The starting design was a 68-residue minibinder with three helices, modelled against a DUF4274 domain-containing protein from Bacillota.

Target sequence: MDSSKKEYAYKLLYSENKEDTINEIKEISDIELLHIIAANYNWDNGFEIPYSIVSNEKCDLGTALMIFYDADGYRVLENRDELKNPNLKQWANFISEIEEKILNNKFQSSAIKFIPPLTKIQVFKLKKNNPNIDKVFLEESGSEIIEIPSI

Starting design: MEEVIRAFAKALVEERGAGVIVPPETMDELKEILRRRGIPNPFDDDELRRMLRDAVREERQRLQREQQ

Modelled complex:
């Protein structure tokens, strides 16, 4: 991997200025870089940066699906009543918006390999209990494997 | 201690579909498991959360590799 790309991802992930980071993320056209930033994100820092990644017009479907599952999207697929939890309003707003973007095919590409982190039993139970679940959440997509460095 | 954290992370992923967000309730659950088993915890909450998050991430990656 390009060492300058790794250094830039580090700069953004450890920046003390969140607003500048969000503005820089909006300008990234490299889907591999967006994916690497998302994969190394520390979710203790809130939803604003992952939201800016998913909202970037170049963001790949594989990256959006990774963000969805990293942010506990399984809870929504299993039981939509989780969105009504009054203690989780920020999460509920974030995850439902990401889900809607995925369902409405709001991404320009599906190049990055993504395999849902689900056991066969989980897939079976999701389909049984939620027969209208969209296969985009259950099936692998993309073809390009991204080597993700530790940052 | 690492075996207990890894086993809990595996259950979180395989039984509950957990991502890498670790809410306070999940931290409380891990601490109770350690207490009930008499395992001392020398780490503060931030470090313990990081250990669990890393273990969850490892279990999710293992599951993804096994399905290729």
């Amino acid at each position: 991997m390009d060492s300058s790309k790794k250094e830039y991802a580090y700069k953004l992930l450890y920046s003390e200025n969140k607003e500048d980071t969000i503005n820089e993320i909006k300008e990234i056209s490299d889907i591999e870089l967006l994916h690497i930033i998302a994969a190394n994100y520390n979710w203790d820092n809130g939803f604003e940066i992952p939201y800016s990644i998913v909202s970037n017009e170049k963001c790949d479907l594989g990256t959006a699906l990774m963000i969805f599952y990293d942010a506990d999207g399984y809870r929504v697929l299993e039981n939509r009543d989780e969105l009504k939890n009054p203690n989780l309003k920020q999460w509920a707003n974030f995850i439902s918006e990401i889900e809607e973007k995925i369902l409405n095919n709001k991404f320009q590409s599906s190049a990055i390999k993504f395999i849902p982190p689900l056991t066969k039993i989980q897939v079976f139970k999701l389909k049984k209990n939620n027969p209208n679940i969209d296969k985009v959440f259950l099936e692998e997509s993309g073809s390009e494997i991204i080597e993700i460095p530790s940052i | 201690m690492e075996e207990v954290i890894r086993a809990f992370a595996k259950a979180l992923v395989e039984e509950r579909g957990a991502g890498v967000i670790v809410p306070p309730e999940t931290m409380d659950e891990l601490k109770e498991i350690l207490r009930r088993r008499g395992i001392p915890n020398p780490f503060d909450d931030d470090e313990l959360r990081r250990m669990l998050r890393d273990a969850v991430r490892e279990e999710r990656q293992r599951l993804q590799r096994e399905q290729q």

The binder met the target along its third helix, the end of its first, and the loop that followed the first. In that loop, Gly19 and Val20 made backbone hydrogen bonds to the target's Asp72 and Asp70, while Ile21 lay against the target's Trp43, Phe47 and Ala71. The first helix reached the target's Thr119 and Gln122. From the third, Arg53 and Arg60 formed salt bridges with the target's Asp44 and Asp70, and the binder's C-terminal end ran alongside the target loop from Ile115 to Thr119.

All structures and outcomes here were computed, not measured, with each sequence change judged by how a predictive model rated the interface. Every round started from the best design so far and was compared with it.

## Round 1: positions 15, 19, 20 and 57

The first variant was Glu15Gln + Gly19Val + Val20Lys + Arg57Tyr. Gly19 and Val20 held the loop to the target's Asp72, Asp70 and Trp43, whereas Glu15 only grazed the target's Gln122, and Arg57 its Ala39 and Tyr41. Predicted affinity decreased sharply, and no reliable binding arrangement emerged. The loop swaps were plausible culprits, since they altered residues in close contact, but their effects could not be separated from the others.

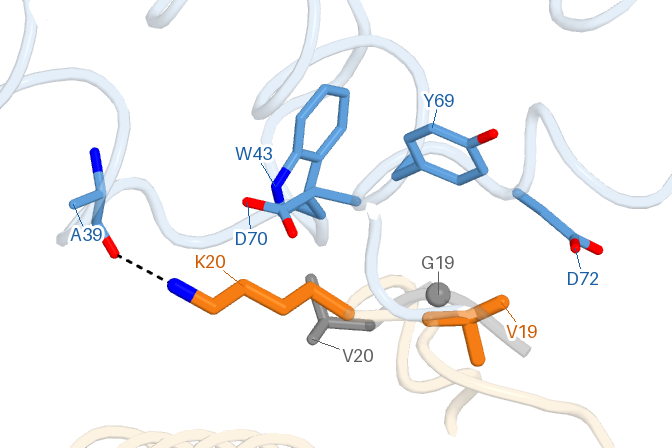
Val20Lys and Gly19Val near the target's Trp43, Asp70 and Asp72, with old side chains in gray, new ones in orange and target residues in blue. The close-ups each come from a single predicted structure, whose polar contacts are dashed; the text counts only contacts that most of the models share.

## Round 2: position 17

Gly17Phe placed an aromatic ring on a loop residue that had only brushed the target's Tyr74 and Gln122. The calculation strongly disfavored it and could not place the binder with confidence. Glycine takes little space and permits backbone angles that other residues resist, and either property may have mattered here.

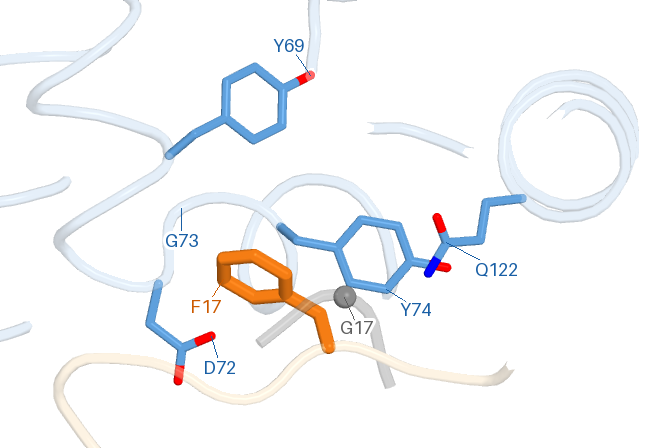
Gly17Phe with the target's Asp72, Tyr74 and Gln122.

## Round 3: position 63

Leu63, in the third helix, rested on the target's Thr119. With Leu63Phe, the modelled interface deteriorated greatly. The ring reached the target's Pro117 and Leu118 as well, but Val13 and Arg60 lost their hydrogen bonds to the target's Gln122 and Tyr69, and Glu14 left its Thr119. The added bulk probably propped the binder away from neighboring contacts.

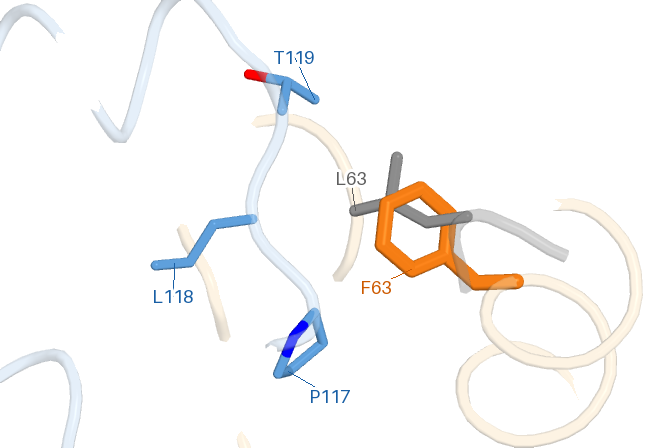
Leu63Phe with the target's Pro117, Leu118 and Thr119.

## Round 4: position 21

Ile21Phe enlarged the loop residue that lay against the target's Trp43, Phe47 and Ala71. Predicted binding was essentially unchanged, and isoleucine was retained. The ring added contact with the target's Trp91 and the backbone bonded to its Asp70, while Glu25 paired with the target's Arg75 and Arg49 met its Asp44. The site evidently had room for a ring, although it was unclear why these additions brought no gain.

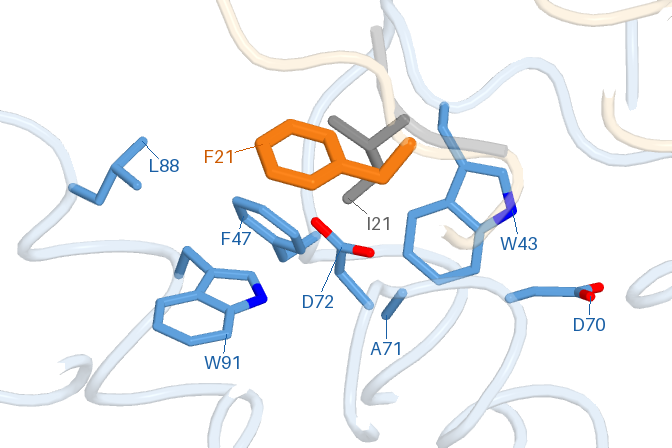
Ile21Phe among the target's Trp43, Phe47, Ala71 and Trp91.

## Round 5: position 19

Gly19Lys put a positive side chain on the residue whose backbone bonded to the target's Asp72. The variant scored far below the starting design and had no dependable placement. Although an acidic partner was nearby, this result and the valine of round 1 were both consistent with a position that tolerated a side chain poorly.

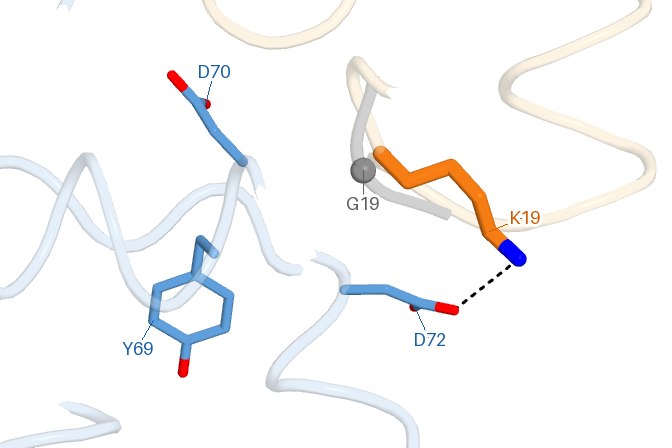
Gly19Lys near the target's Tyr69, Asp70 and Asp72.

## Round 6: position 60

Arg60Trp replaced an arginine that paired with the target's Asp70, bonded to its Tyr69 backbone and lay against its Tyr69 and Pro117. Predicted affinity decreased. The binder adopted a different pose, with the tryptophan on the target's Pro117, Leu118 and Thr119. An uncharged indole could supply packing but no salt bridge, which probably left the original arrangement less secure.

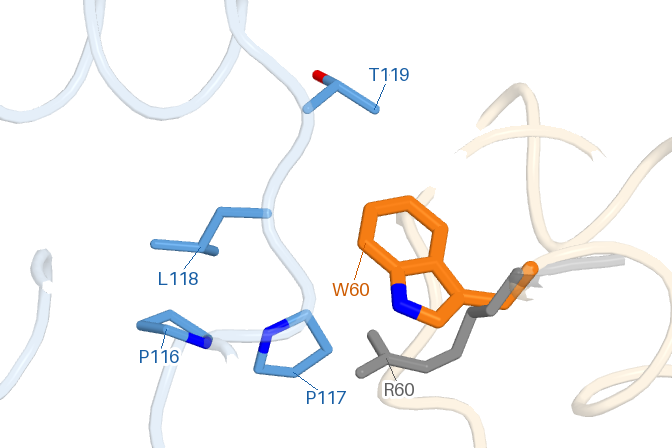
Arg60Trp with the target's Pro117, Leu118 and Thr119, the old binder superimposed on the new pose.

## Round 7: position 33

Ile33Ala shortened a second-helix residue that had no persistent contact with the target. The calculation was indifferent, and the swap was not adopted. Alanine was equally out of contact, which likely explained the neutral result.

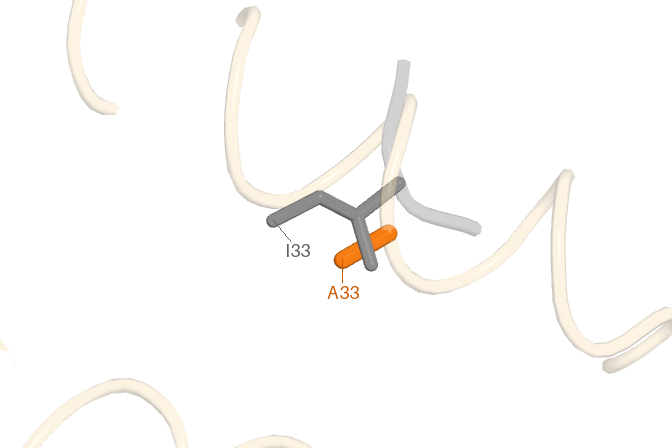
Ile33Ala, with no target residue near enough to be drawn.

## Round 8: position 53

Arg53 formed a salt bridge with the target's Asp44. Predicted binding was weaker with Arg53Asn, and the asparagine found no lasting partner. Being shorter and neutral, it presumably lacked both the reach and the charge to engage this acidic loop.

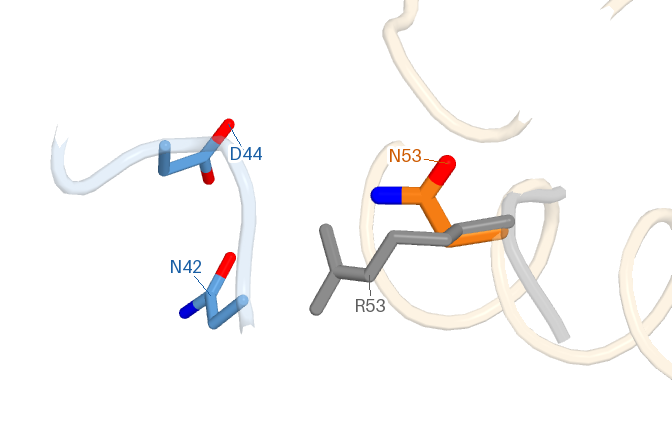
Arg53Asn with the target's Asn42 and Asp44.

## Round 9: position 17

Gly17Glu introduced an acid where glycine had passed lightly by the target's Tyr74 and Gln122. The variant fell far below the starting design in the calculation, without a trustworthy pose. Since glutamate and phenylalanine differ so much chemically, their shared result pointed to the loss of glycine itself.

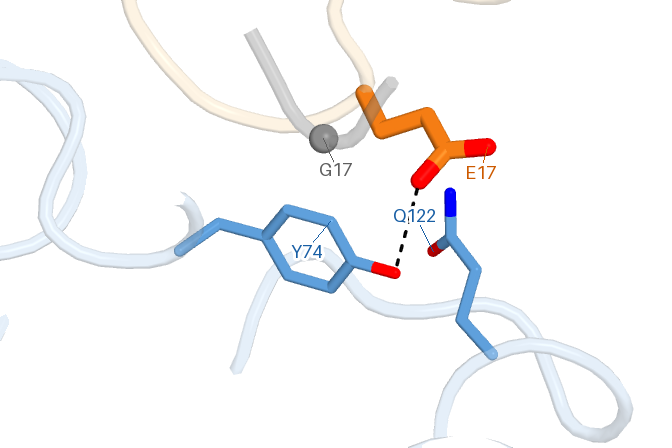
Gly17Glu near the target's Tyr74 and Gln122.

## Round 10: positions 21, 30, 36 and 63

In Ile21Leu + Leu30Met + Arg36Ala + Leu63Arg, the two middle swaps lay away from the interface. Ile21 had touched the target's Trp43, Phe47 and Ala71, and Leu63 its Thr119. The modelled interface deteriorated. Leu21 kept those neighbors and gained a backbone bond to the target's Asp70, but Arg63 scarcely reached Thr119. Glu14, Gln64 and Gln67 also lost contacts with the same target loop, suggesting that the trouble lay there, though no swap was isolated.

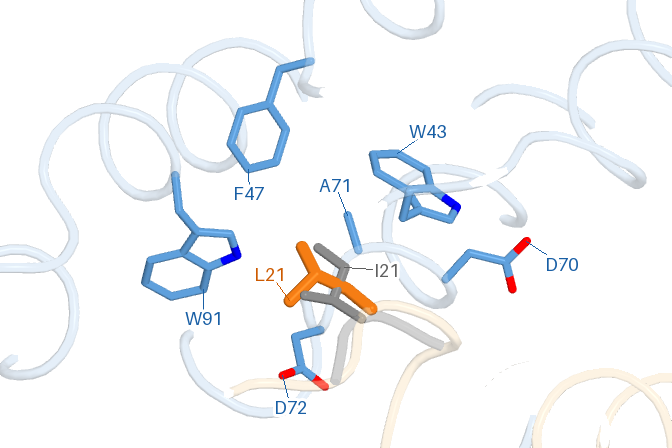
Ile21Leu with the target's Trp43, Phe47, Asp70 and Ala71.

## Round 11: positions 21, 49, 60 and 67

Next came Ile21Leu + Arg49Phe + Arg60Tyr + Gln67Ile. Ile21 occupied the aromatic patch around the target's Trp43, Arg49 skimmed its Asp44, Arg60 engaged its Tyr69, Asp70 and Pro117, and Gln67 bonded to its Leu118 backbone. The combination was heavily disfavored by the calculation.

The binder shifted, bringing Phe49 onto the target's Tyr41 and Asn42, and Tyr60 into hydrogen bonds with its Ile115 and Pro116 backbone. Leu21 left the patch, Ile67 made no stable contact, and the first helix released the target's Gln122. Replacing several polar residues together may have removed the interactions that set the binder's position.

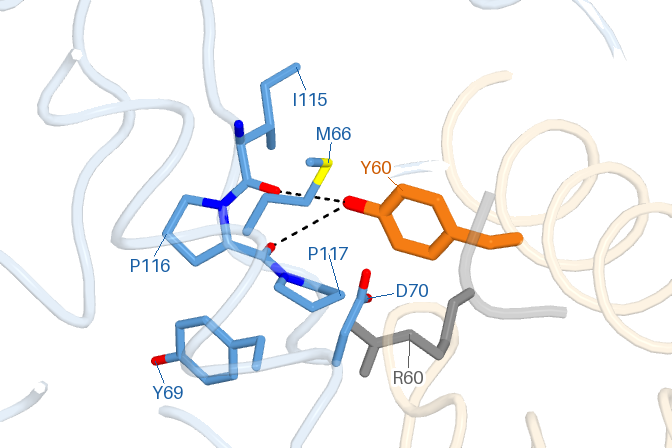
Arg60Tyr with the target's Tyr69, Asp70, Ile115, Pro116 and Pro117.

## Round 12: position 21

Ile21Trp brought the largest aromatic side chain to the position touching the target's Trp43, Phe47 and Ala71. Predicted affinity increased greatly, and this became the best design so far. Trp21 retained those contacts, extended to the target's Asp72, Leu88 and Trp91, and bonded through its backbone to Asp70. Glu25 paired with the target's Arg75, and Arg49 met its Asp44.

Phenylalanine had achieved most of this without benefit. What distinguished tryptophan was its reach to the target's Asp72 and Leu88, so the gain probably came from filling the pocket more completely.

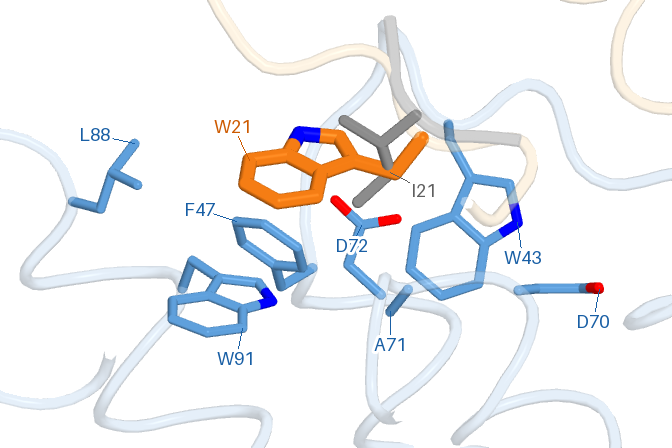
Ile21Trp among the target's Trp43, Phe47, Ala71, Asp72, Leu88 and Trp91.

## Round 13: position 17

On the Trp21 design, Gly17 made only glancing contact with the target's Asp72, Tyr74 and Gln122. Gly17Leu scored far below that design. The leucine did settle against Tyr74 and Gln122, but Val13 lost its bond to the target's Gln122 and Arg60 came away from its Tyr69. A side chain here again seemed to disturb the fit, even when it found a surface to rest on.

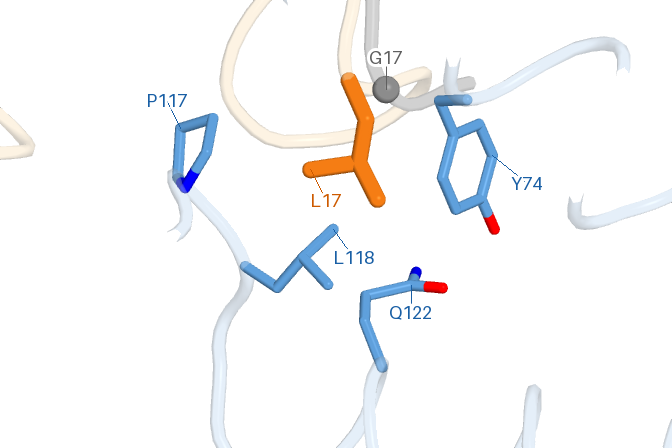
Gly17Leu with the target's Tyr74 and Gln122.

## Round 14: position 20

Val20Leu lengthened the residue that sat against the target's Trp43 and Asp70 and shared a backbone hydrogen bond with the latter. Predicted binding was stronger, and the swap was carried forward with Trp21. Leucine kept the same partners, while Arg60 lost touch with the target's Tyr69 and Gln67 with its Ile115. The contacts therefore did not explain the gain, though a snugger fit against Trp43 was possible.

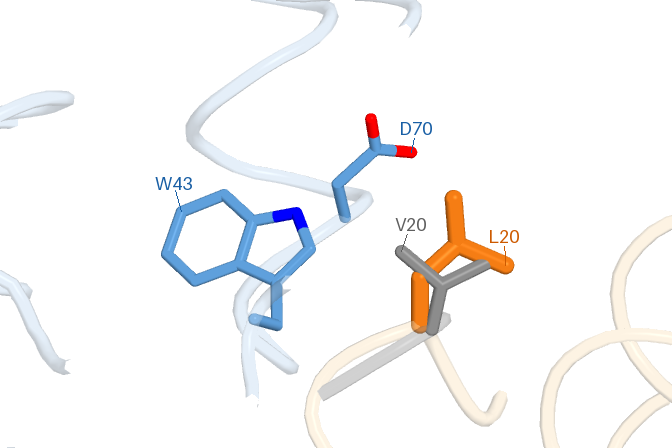
Val20Leu with the target's Trp43 and Asp70.

## Round 15: positions 14, 16, 17 and 53

This variant was Glu14Leu + Arg16Trp + Gly17Trp + Arg53Met. Glu14 had bonded through its backbone to the target's Gln122, Arg16 and Gly17 lay at the fringe near its Tyr74, and Arg53 engaged its Asn42 and Asp44. The modelled interface deteriorated severely. In a shifted pose, Leu14, Trp16 and Trp17 had no regular partners, and Met53 just reached the target's Ala39. Replacing Gly17 or Arg53 alone had already been costly, so both may have contributed.

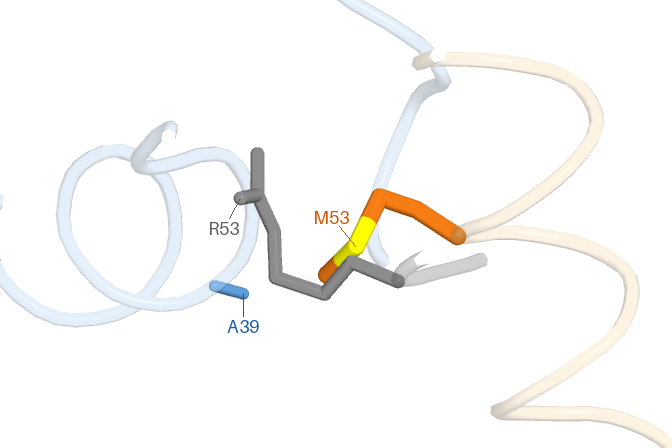
Arg53Met near the target's Ala39, the old binder superimposed on the new pose.

## Round 16: position 60

Arg60Leu exchanged the arginine that paired with the target's Asp70 and lay on its Pro117. Predicted affinity dropped steeply. Leucine still touched Pro117, but the binder moved, and Gly19, Trp21 and Glu25 lost their contacts with the target's Asp72, Leu88 and Arg75, respectively. Tryptophan, tyrosine and leucine had now all accompanied a changed pose, implying that the salt bridge helped orient the whole binder.

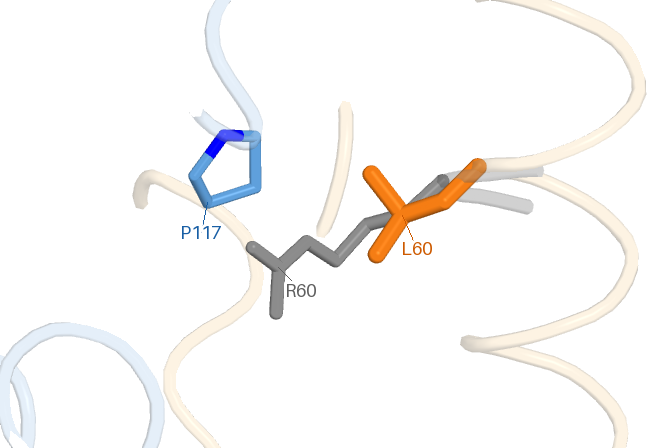
Arg60Leu with the target's Pro117, the old binder superimposed on the new pose.

## Round 17: position 16

Arg16, at the end of the first helix, had only marginal contact with the target's Tyr74. The calculation strongly disfavored Arg16Met. Methionine remained peripheral, near the target's Tyr74 and Gln122, and little else changed, so the contacts offered no explanation for so large an effect.

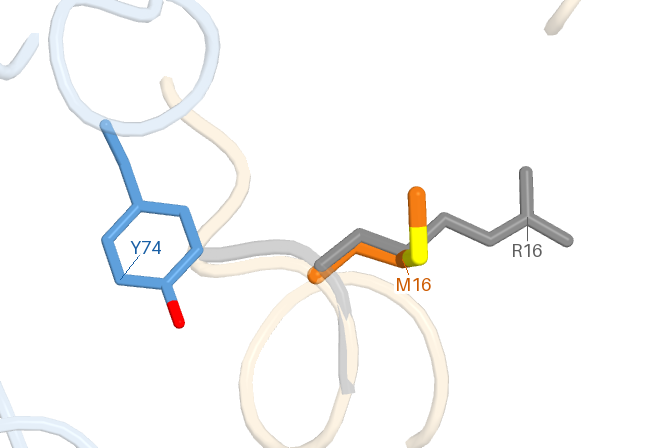
Arg16Met near the target's Tyr74.

## Round 18: positions 4, 14, 63 and 67

The swaps were Val4Ala + Glu14Arg + Leu63Val + Gln67Asn. Val4 was away from the interface, Glu14 bonded through its backbone to the target's Gln122, Leu63 rested on its Thr119, and Gln67 by now only brushed its Leu118 and Thr119. The variant scored above the best design so far, and all four swaps were kept.

Ala4 stayed out of contact and Arg14 preserved the backbone bond. Val63 lay against the target's Pro117, Leu118 and Thr119, and Asn67 bonded to the backbone of its Pro116 and Leu118. Arg60 also regained the target's Tyr69, and Gln64 its Ile115. Shorter side chains may have let the helix sit closer, consistent with the cost of phenylalanine at position 63, but no single swap could be credited.

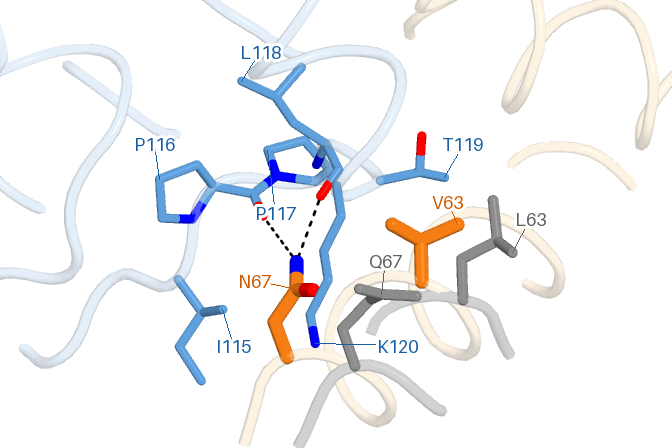
Gln67Asn and Leu63Val along the target's Pro116, Pro117, Leu118 and Thr119.

## Round 19: position 49

Arg49Tyr replaced an arginine that had come to lie against the target's Asp44 and form a salt bridge with it. Predicted binding was much weaker. Tyr49 turned to the target's Tyr41 and Asn42, much as phenylalanine had in round 11, and the binder shifted. Gly19, Leu20 and Trp21 lost contacts with the target's Asp72, Asp70 and Leu88, respectively, and the binder's own Asp44 approached the target's Asp44. The arginine had probably both anchored this edge and offset the acidic residues around it.

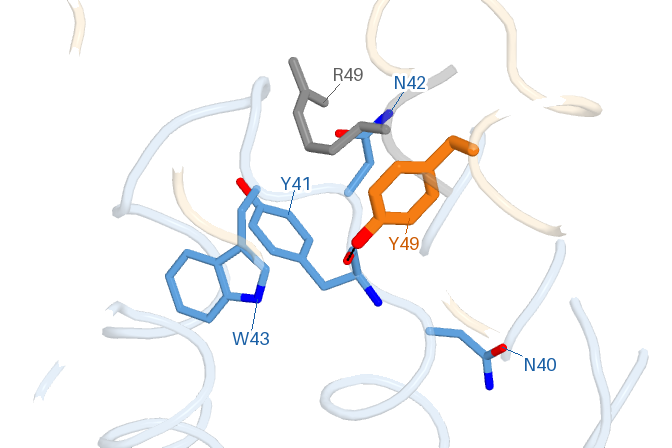
Arg49Tyr with the target's Tyr41 and Asn42, the old binder superimposed on the new pose.

## What the predictions favored

The best design overall came from round 18 and carried Val4Ala + Glu14Arg + Val20Leu + Ile21Trp + Leu63Val + Gln67Asn. It scored far above the start, with a confidently predicted interface.

Final design: MEEAIRAFAKALVRERGAGLWVPPETMDELKEILRRRGIPNPFDDDELRRMLRDAVREERQRVQRENQ

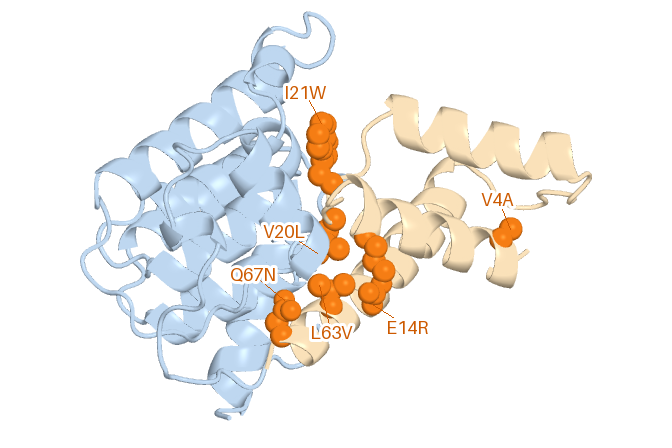
The final complex, with the target in pale blue, the binder in pale orange and side chains that differ from the start as orange spheres.

The predictions favored, above all, tryptophan at binder position 21, in the pocket lined by the target's Trp43, Phe47, Ala71, Leu88 and Trp91. Beside it they preferred leucine to valine at position 20, and glycine to every alternative tried at 17 and 19, in a loop whose backbone bonded to the target's Asp70 and Asp72.

The target's acidic residues called for long, positive side chains, with arginines at binder positions 49 and 53 facing Asp44 and another at 60 facing Asp70. Arginine was also preferred to methionine at 16, for reasons the contacts left open. Along the target's Ile115 to Thr119 loop, the favored arrangement had a compact hydrophobic residue at binder position 63 and amides at 64 and 67 bonding to the target backbone, although Val63 and Asn67 were supported only as part of a combination.

The changes to avoid, by these calculations, were side chains on the two loop glycines, a bulky residue at 63, and neutral replacements for the interface arginines, even where the new residue found packing of its own.